The residue that stands out at this site is a target phenylalanine near the C-terminal end of the chain, an aromatic side chain on a helix with leucines close by. Several binder side chains gather on it, so much of the design question is what to place against it. The target is a Fic family protein from Bacteroidota, and the sequence may be just one domain of it. Everything below, structures and binding outcomes alike, is computed rather than measured.

Target: MVQQELAEPTLYSRVLKIVDEKARSRKEISTALNQLSISGQLNVTINSLLDHGLIEWTIPDVPHSPKQQYRITRKGQGFLDLLK

Starting binder, 81 residues: SLKSAKKKFKSASSENKFKIAIEIIEEVLSELKSGKVSEEYRKDARELMRYVFEYLLEKIGKNKDLSDTLDLMYEIAKLLN

A model of the two together, with the target as the first chain:
């Protein structure tokens, strides 16, 4: 029980780790999480990370680009380093 | 102490947990900005901030007003890294 009082990784921190390696599409993030399809929870997570500046679009001028990817920002990397 | 604050935060009710998180963030930032904290304090702060950050991340999907709080967390992360 005591060992399980350590912070458990949320989907948010898992996504940050995934995009820290390199920019990823939404589908690539889903695959890295071992999801069969892009979940609603993943969509909420990505959008929340975007809204708070922890990740960003690689193609900011075309939000719905089929080539859109997400990369970690300097702010997001700072938080990820705290979690390591 | 930060170990006491961690226990208080982890055991806090959902009603009080956000207020306690804010108090912790403000206190830790103030202490780190003083420039004279022990390595033990820094270690305890890193551990505590992991819990607070994960908690706040779970809340950002439901509360659009967390940007200022996350900025304070980022300042703490910079001072601890």
């Amino acid at each position: 029980m005591v060992q399980q009082e350590l912070a458990e990784p949320t989907l948010y921190s898992r996504v940050l780790k995934i995009v820290d390696e390199k920019a990823r599409s939404r589908k690539e993030i889903s695959t890295a999480l071992n999801q069969l399809s892009i979940s609603g929870q993943l969509n909420v997570t990505i959008n929340s990370l975007l809204d708070h500046g922890l990740i960003e679009w690689t193609i900011p001028d075309v939000p719905h680009s089929p080539k859109q990817q997400y990369r970690i920002t300097r702010k997001g990397q700072g938080f990820l380093d705290l979690l390591k | 102490s930060l170990k006491s604050a961690k226990k208080k935060f982890k055991s806090a009710s959902s009603e009080n947990k956000f207020k306690i998180a804010i108090e912790i963030i403000e206190e830790v930032l103030s202490e780190l900005k003083s420039g004279k904290v022990s390595e033990e304090y820094r270690k305890d702060a890193r551990e505590l901030m992991r819990y607070v950050f994960e908690y706040l991340l779970e809340k950002i999907g439901k509360n659009k007003d967390l940007s200022d709080t996350l900025d304070l967390m980022y300042e703490i992360a910079k001072l601890l890294n």

That phenylalanine is Phe79. In the starting model, binder residues Phe53, Leu70, Met73 and Tyr74 all pack against it. Binder helix 3 runs on past target Tyr12 and His52, while binder Glu54 reaches a target loop at Pro9 and Thr10. Each trial below is compared with the baseline, meaning the best design so far.

### Trial 1: E54A/Y74G

Once the E54A/Y74G variant is considered, predicted binding to the target decreases relative to the baseline, which stays as it was. In the baseline, binder Glu54 on helix 3 hydrogen-bonds to target Thr10 and Ser13 and packs against Pro9, Thr10 and Leu83. Binder Tyr74 on helix 4 lies against target Lys75 and Phe79. The model can't place either replacement reliably, so new contacts can't be read. Alanine and glycine probably have too little side chain to replace what was there, but the pair doesn't show which loss matters more.

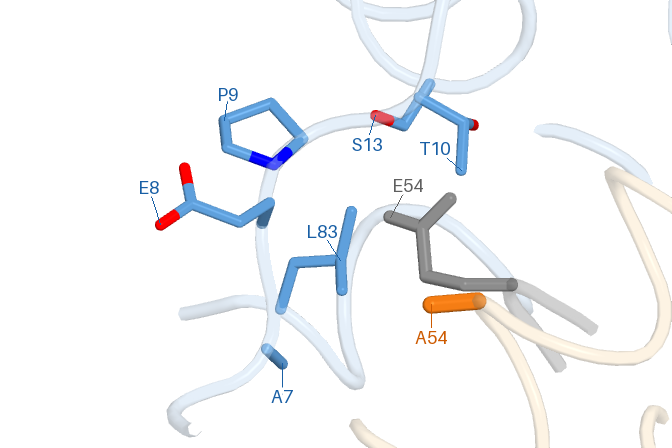
Close-up of E54A, with the old side chain in gray, the new one in orange and target residues Ala7, Glu8, Pro9, Thr10, Ser13 and Leu83 in blue. These views use one predicted model apiece and draw its polar contacts as dashes; the description keeps to bonds found in a majority of the models.

### Trial 2: L70K/D71A

Once the L70K/D71A variant is adopted, the binder is predicted to bind the target about as before, and the baseline is kept. Binder Leu70 on helix 4 packs on target His52 and Phe79; its neighbor Asp71 forms a salt bridge with target Lys75. Lys70 gives up Phe79 but hydrogen-bonds to His52, while Ala71 holds no lasting contact. Lysine's polar end may offset part of what is lost, though with both residues changed the balance can't be divided between them.

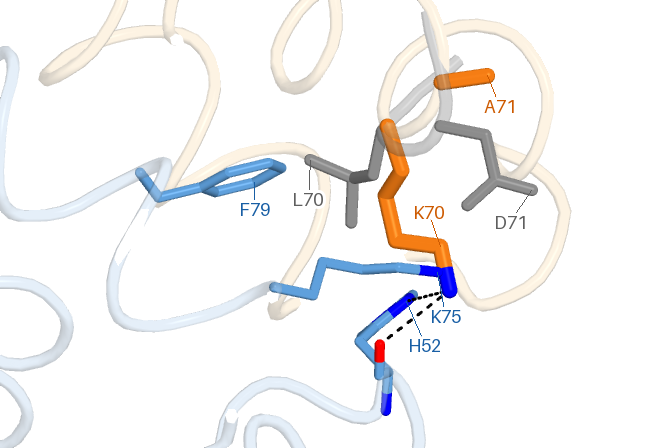
Close-up of L70K and D71A, with target residues His52, Lys75 and Phe79.

### Trial 3: E47T

Against the target, the E47T form is predicted to perform on a par with the baseline, which carries on unchanged. Binder Glu47 sits on helix 3 at the fringe of the interface, just grazing target Leu6. Thr47 is equally marginal, this time beside target Glu5. The likely reason for the flat result is simply that neither side chain does much here.

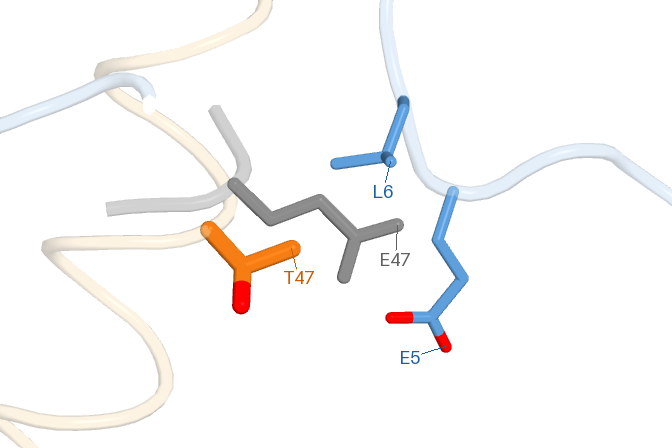
Close-up of E47T, with target residues Glu5 and Leu6.

### Trial 4: K10E

Once the K10E variant is considered, predicted binding to the target stays level with the baseline, and the substitution isn't carried forward. Binder Lys10 on helix 1 pairs with target Glu5 in a salt bridge. Glu10 has the same charge as Glu5, so that attraction is gone, and the new side chain finds no stable partner. The level result suggests that this salt bridge contributes little overall, although small shifts elsewhere on helix 3 could be masking a cost.

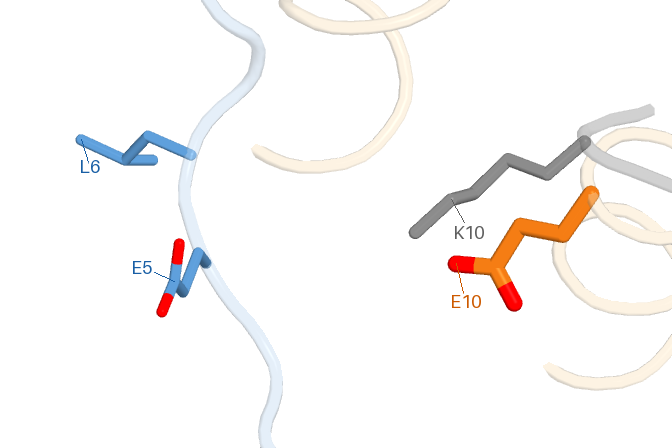
Close-up of K10E, with target residues Glu5 and Leu6.

### Trial 5: Y51H

Once the Y51H variant is adopted, the binder is predicted to bind the target more tightly, and it becomes the new baseline. Binder Tyr51 on helix 3 hydrogen-bonds to the backbone of target Glu5 and packs on Leu6 and Ala7. His51 keeps none of this in a stable form, and nearby binder residues Arg50 and Glu54 also lose hydrogen bonds to target backbone. The contacts don't explain the gain: on paper, the interface has only lost.

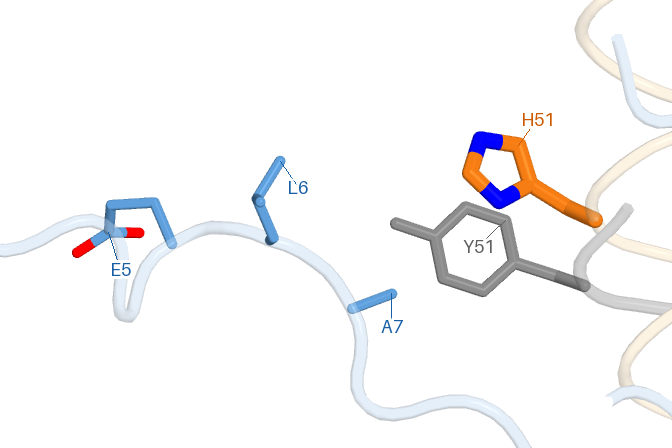
Close-up of Y51H, with target residues Glu5, Leu6 and Ala7.

### Trial 6: R46G/L66F

Against the target, the R46G/L66F form is predicted to perform worse than the baseline, so His51 stays and these two substitutions go. Binder Arg46 on helix 3 hydrogen-bonds to the backbone of target Asp81; Gly46 has no side chain to do so and only skims Leu82. Binder Leu66, in a loop, starts with a faint touch on target His52, and Phe66 has no stable contact. Losing the arginine's bond may contribute, but the two changes aren't separated.

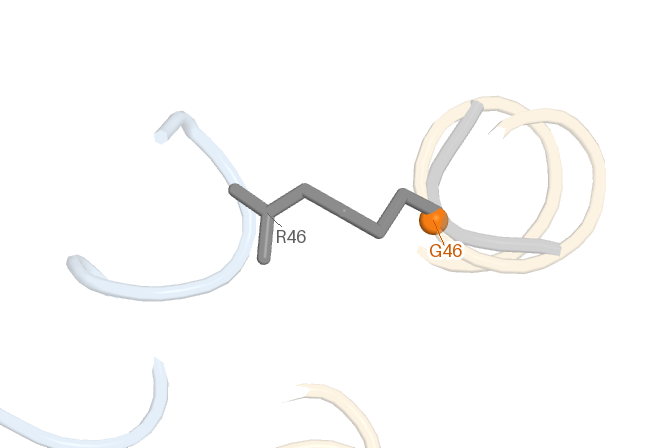
Close-up of R46G, with the old binder laid onto the new pose and no target residue close enough to be drawn.

### Trial 7: I60L

Once the I60L variant is considered, predicted binding to the target stays level with the baseline, which is retained. Binder Ile60 on helix 3 packs on target Tyr12 and His52, and Leu60 packs on the same two. The side chains are equal in size and equally oily, which probably accounts for the tie.

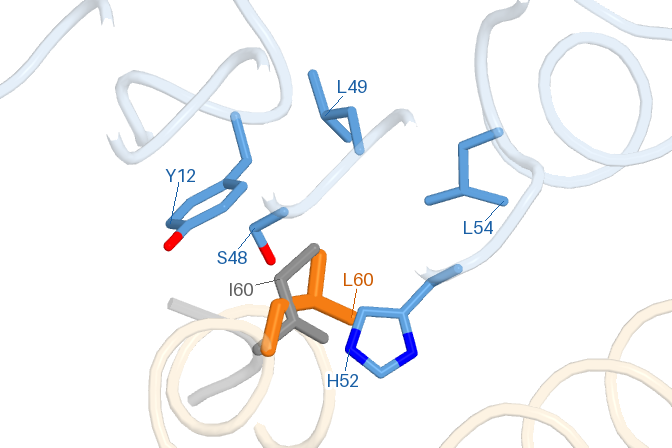
Close-up of I60L, with target residues Tyr12, Ser48, Leu49, His52 and Leu54.

### Trial 8: L80D

Once the L80D variant is adopted, the binder is predicted to bind the target much more loosely, and the baseline stands. Binder Leu80, near the end of helix 4, makes only slight contact with target Leu82. Asp80 can't be placed with confidence. A negative charge is a poor match for an oily neighbor, which may be part of the reason, but so small a contact doesn't account for so large a drop.

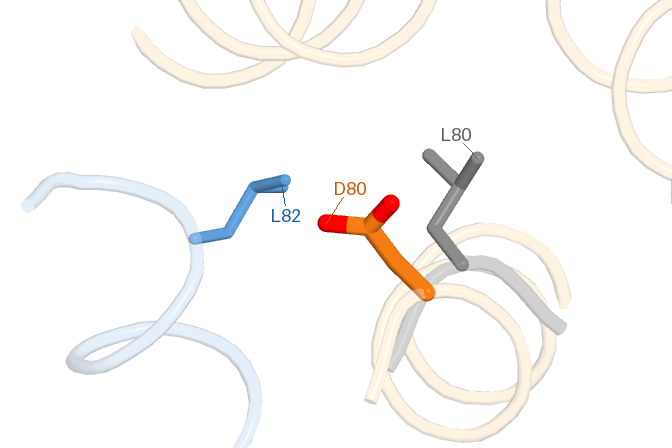
Close-up of L80D, with target residue Leu82.

### Trial 9: G61P

Against the target, the G61P form is predicted to perform worse than the baseline, and glycine stays. Binder Gly61 on helix 3 uses its own backbone to hydrogen-bond to target Tyr12. Pro61 makes no stable contact, and neighboring Ile60 also loses its packing on Tyr12. The likely problem is that proline is bulkier than glycine at a point where the backbone itself meets the target.

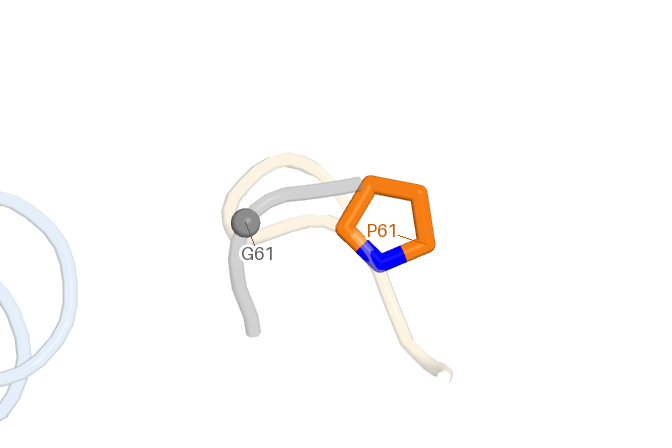
Close-up of G61P, with the old binder laid onto the new pose and no target residue close enough to be drawn.

### Trial 10: I60M

Once the I60M variant is considered, predicted binding to the target decreases relative to the baseline, so isoleucine remains. Binder Ile60 packs on target Tyr12 and His52; Met60 keeps only His52. Methionine is oily too, but its longer, more flexible chain may settle less well here than a compact branched one.

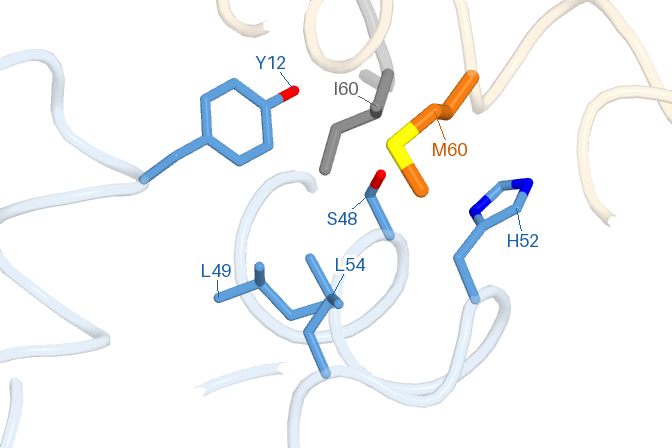
Close-up of I60M, with target residues Tyr12, Ser48, Leu49, His52 and Leu54.

### Trial 11: G61D

Once the G61D variant is adopted, the binder is predicted to bind the target more loosely, and the baseline is unchanged. The backbone hydrogen bond from binder Gly61 to target Tyr12 disappears again, and Asp61 offers no stable contact in return. Like proline, aspartate is larger than glycine, so size is a plausible common cause.

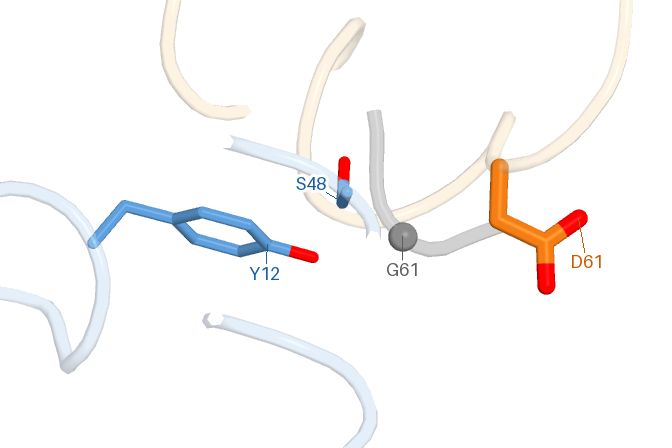
Close-up of G61D, with target residues Tyr12 and Ser48.

### Trial 12: F53T

Against the target, the F53T form is predicted to perform far better than the baseline, and it takes over as the new one. Binder Phe53, mid-helix 3, packs on target Phe79 and Leu83. Thr53 packs on Leu82 and Leu83 instead. Elsewhere, binder Lys6 gains a salt bridge with target Glu5, while Arg46 loses its bond to Asp81 and Tyr74 its packing on Phe79. A plausible reading is that the smaller threonine fits this spot more easily than a bulky aromatic ring.

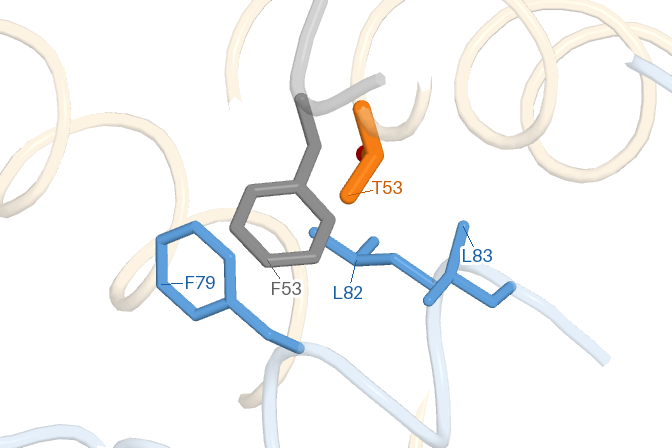
Close-up of F53T, with target residues Phe79, Leu82 and Leu83.

### Trial 13: L70V/M73I

Once the L70V/M73I variant is considered, predicted binding to the target increases relative to the baseline, and both substitutions are carried forward. On binder helix 4, Leu70 packs on target His52 and Phe79; Val70 keeps both and adds Lys75. Binder Met73 packs on Phe79 and Leu82, whereas Ile73 keeps only Phe79. Thr53 now reaches Phe79 as well. Compact, branched oily side chains may suit this surface, but the gain belongs to the pair.

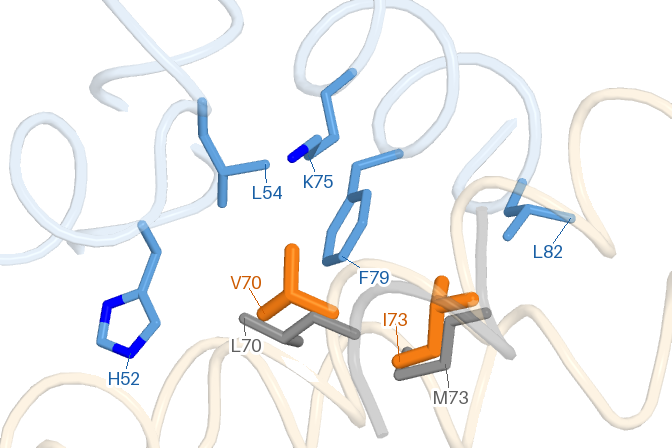
Close-up of L70V and M73I, with target residues His52, Leu54, Lys75, Phe79 and Leu82.

### Trial 14: T53F

Once the T53F variant is adopted, the binder is predicted to bind the target far more loosely, so threonine is kept. Binder Thr53 packs on target Phe79, Leu82 and Leu83; Phe53 manages only a light touch on Leu83. Binder Met49 also loses Leu82, and Leu57 loses Leu16. This reverses trial 12 in a changed background and points the same way: the larger ring probably fits poorly.

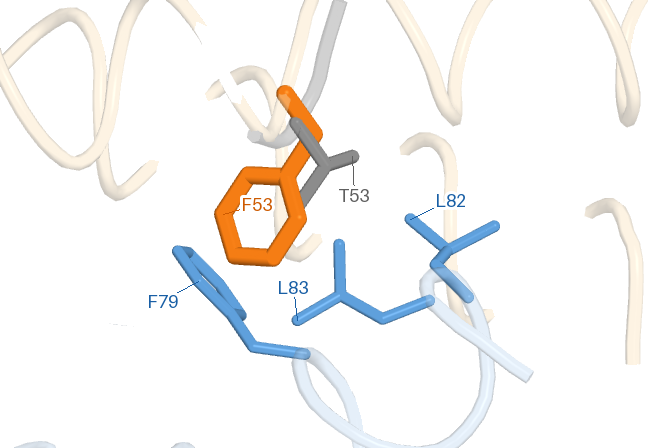
Close-up of T53F, with target residues Phe79, Leu82 and Leu83.

### Trial 15: I60L

Against the target, the I60L form is now predicted to perform better than the baseline, and it becomes the new one. Binder Ile60 packs on target Tyr12, Ser48, Leu49 and His52. Leu60 packs only on His52, with its backbone hydrogen-bonding to Ser48, and binder Glu58 gains packing on Thr10. The same substitution is level in trial 7, so its value seems to depend on the surrounding residues. The contacts don't clearly say why.

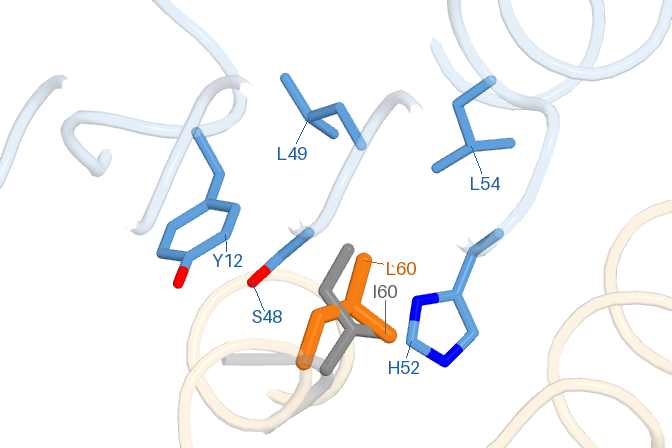
Close-up of I60L, with target residues Tyr12, Ser48, Leu49, His52 and Leu54.

### Trial 16: E54H/L66D

Once the E54H/L66D variant is considered, predicted binding to the target decreases sharply relative to the baseline, which stays in place. Binder Glu54 hydrogen-bonds to target Thr10 and Ser13 and packs on Glu8, Pro9, Thr10 and Leu83. His54 keeps the packing on Pro9, Thr10 and Leu83 but none of the hydrogen bonds. Binder Leu66 loses its backbone bond to target His52 when it becomes Asp66. Losing glutamate's polar contacts is a likely factor, though the shares can't be split.

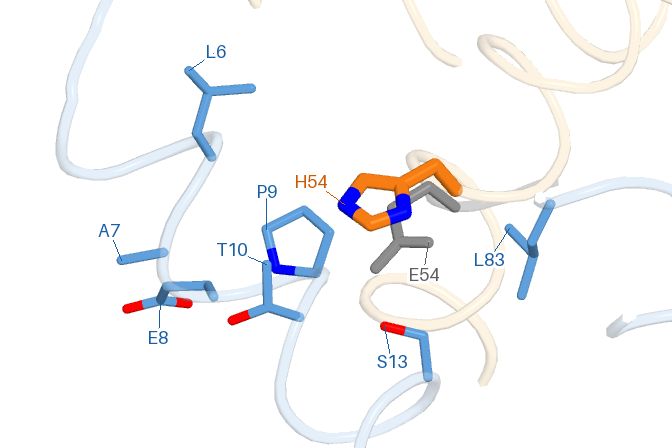
Close-up of E54H, with target residues Leu6, Ala7, Glu8, Pro9, Thr10, Ser13 and Leu83.

### The overall best

The best design is the one from trial 15, carrying Y51H, F53T, I60L, L70V and M73I. It is predicted to bind far better than the starting binder.

Final binder: SLKSAKKKFKSASSENKFKIAIEIIEEVLSELKSGKVSEEYRKDARELMRHVTEYLLEKLGKNKDLSDTVDLIYEIAKLLN

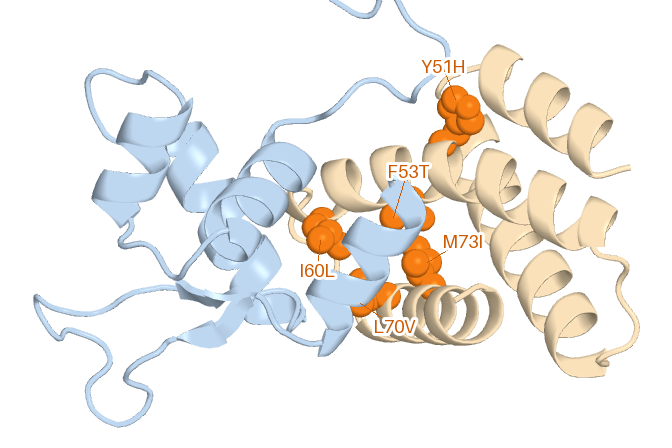
The whole final complex, with the target in pale blue, the binder in pale orange and the side chains that differ from the start as orange spheres.

### What this target wants from a binder

The predictions favor a compact, mostly oily surface against target Phe79, Leu82 and Leu83. Binder position 53 is the clearest case: threonine beats phenylalanine in both directions tested. Valine at 70 and isoleucine at 73 look good as a pair, though neither is tested alone.

Position 54 most likely wants glutamate, for its hydrogen bonds to target Thr10 and Ser13; both replacements do worse, but each came with a second change. Position 61 favors glycine, next to Tyr12. Position 60 wants a branched oily residue: leucine is level with isoleucine or better, depending on context, and methionine is worse.

Histidine is favored over tyrosine at 51, for reasons the contacts don't show. Positions 10 and 47 seem tolerant. What the predictions advise against is a bulky ring at 53, anything larger than glycine at 61, and a negative charge at 80. Changes at 46 and 66 also deserve caution, although they were only tried in combination.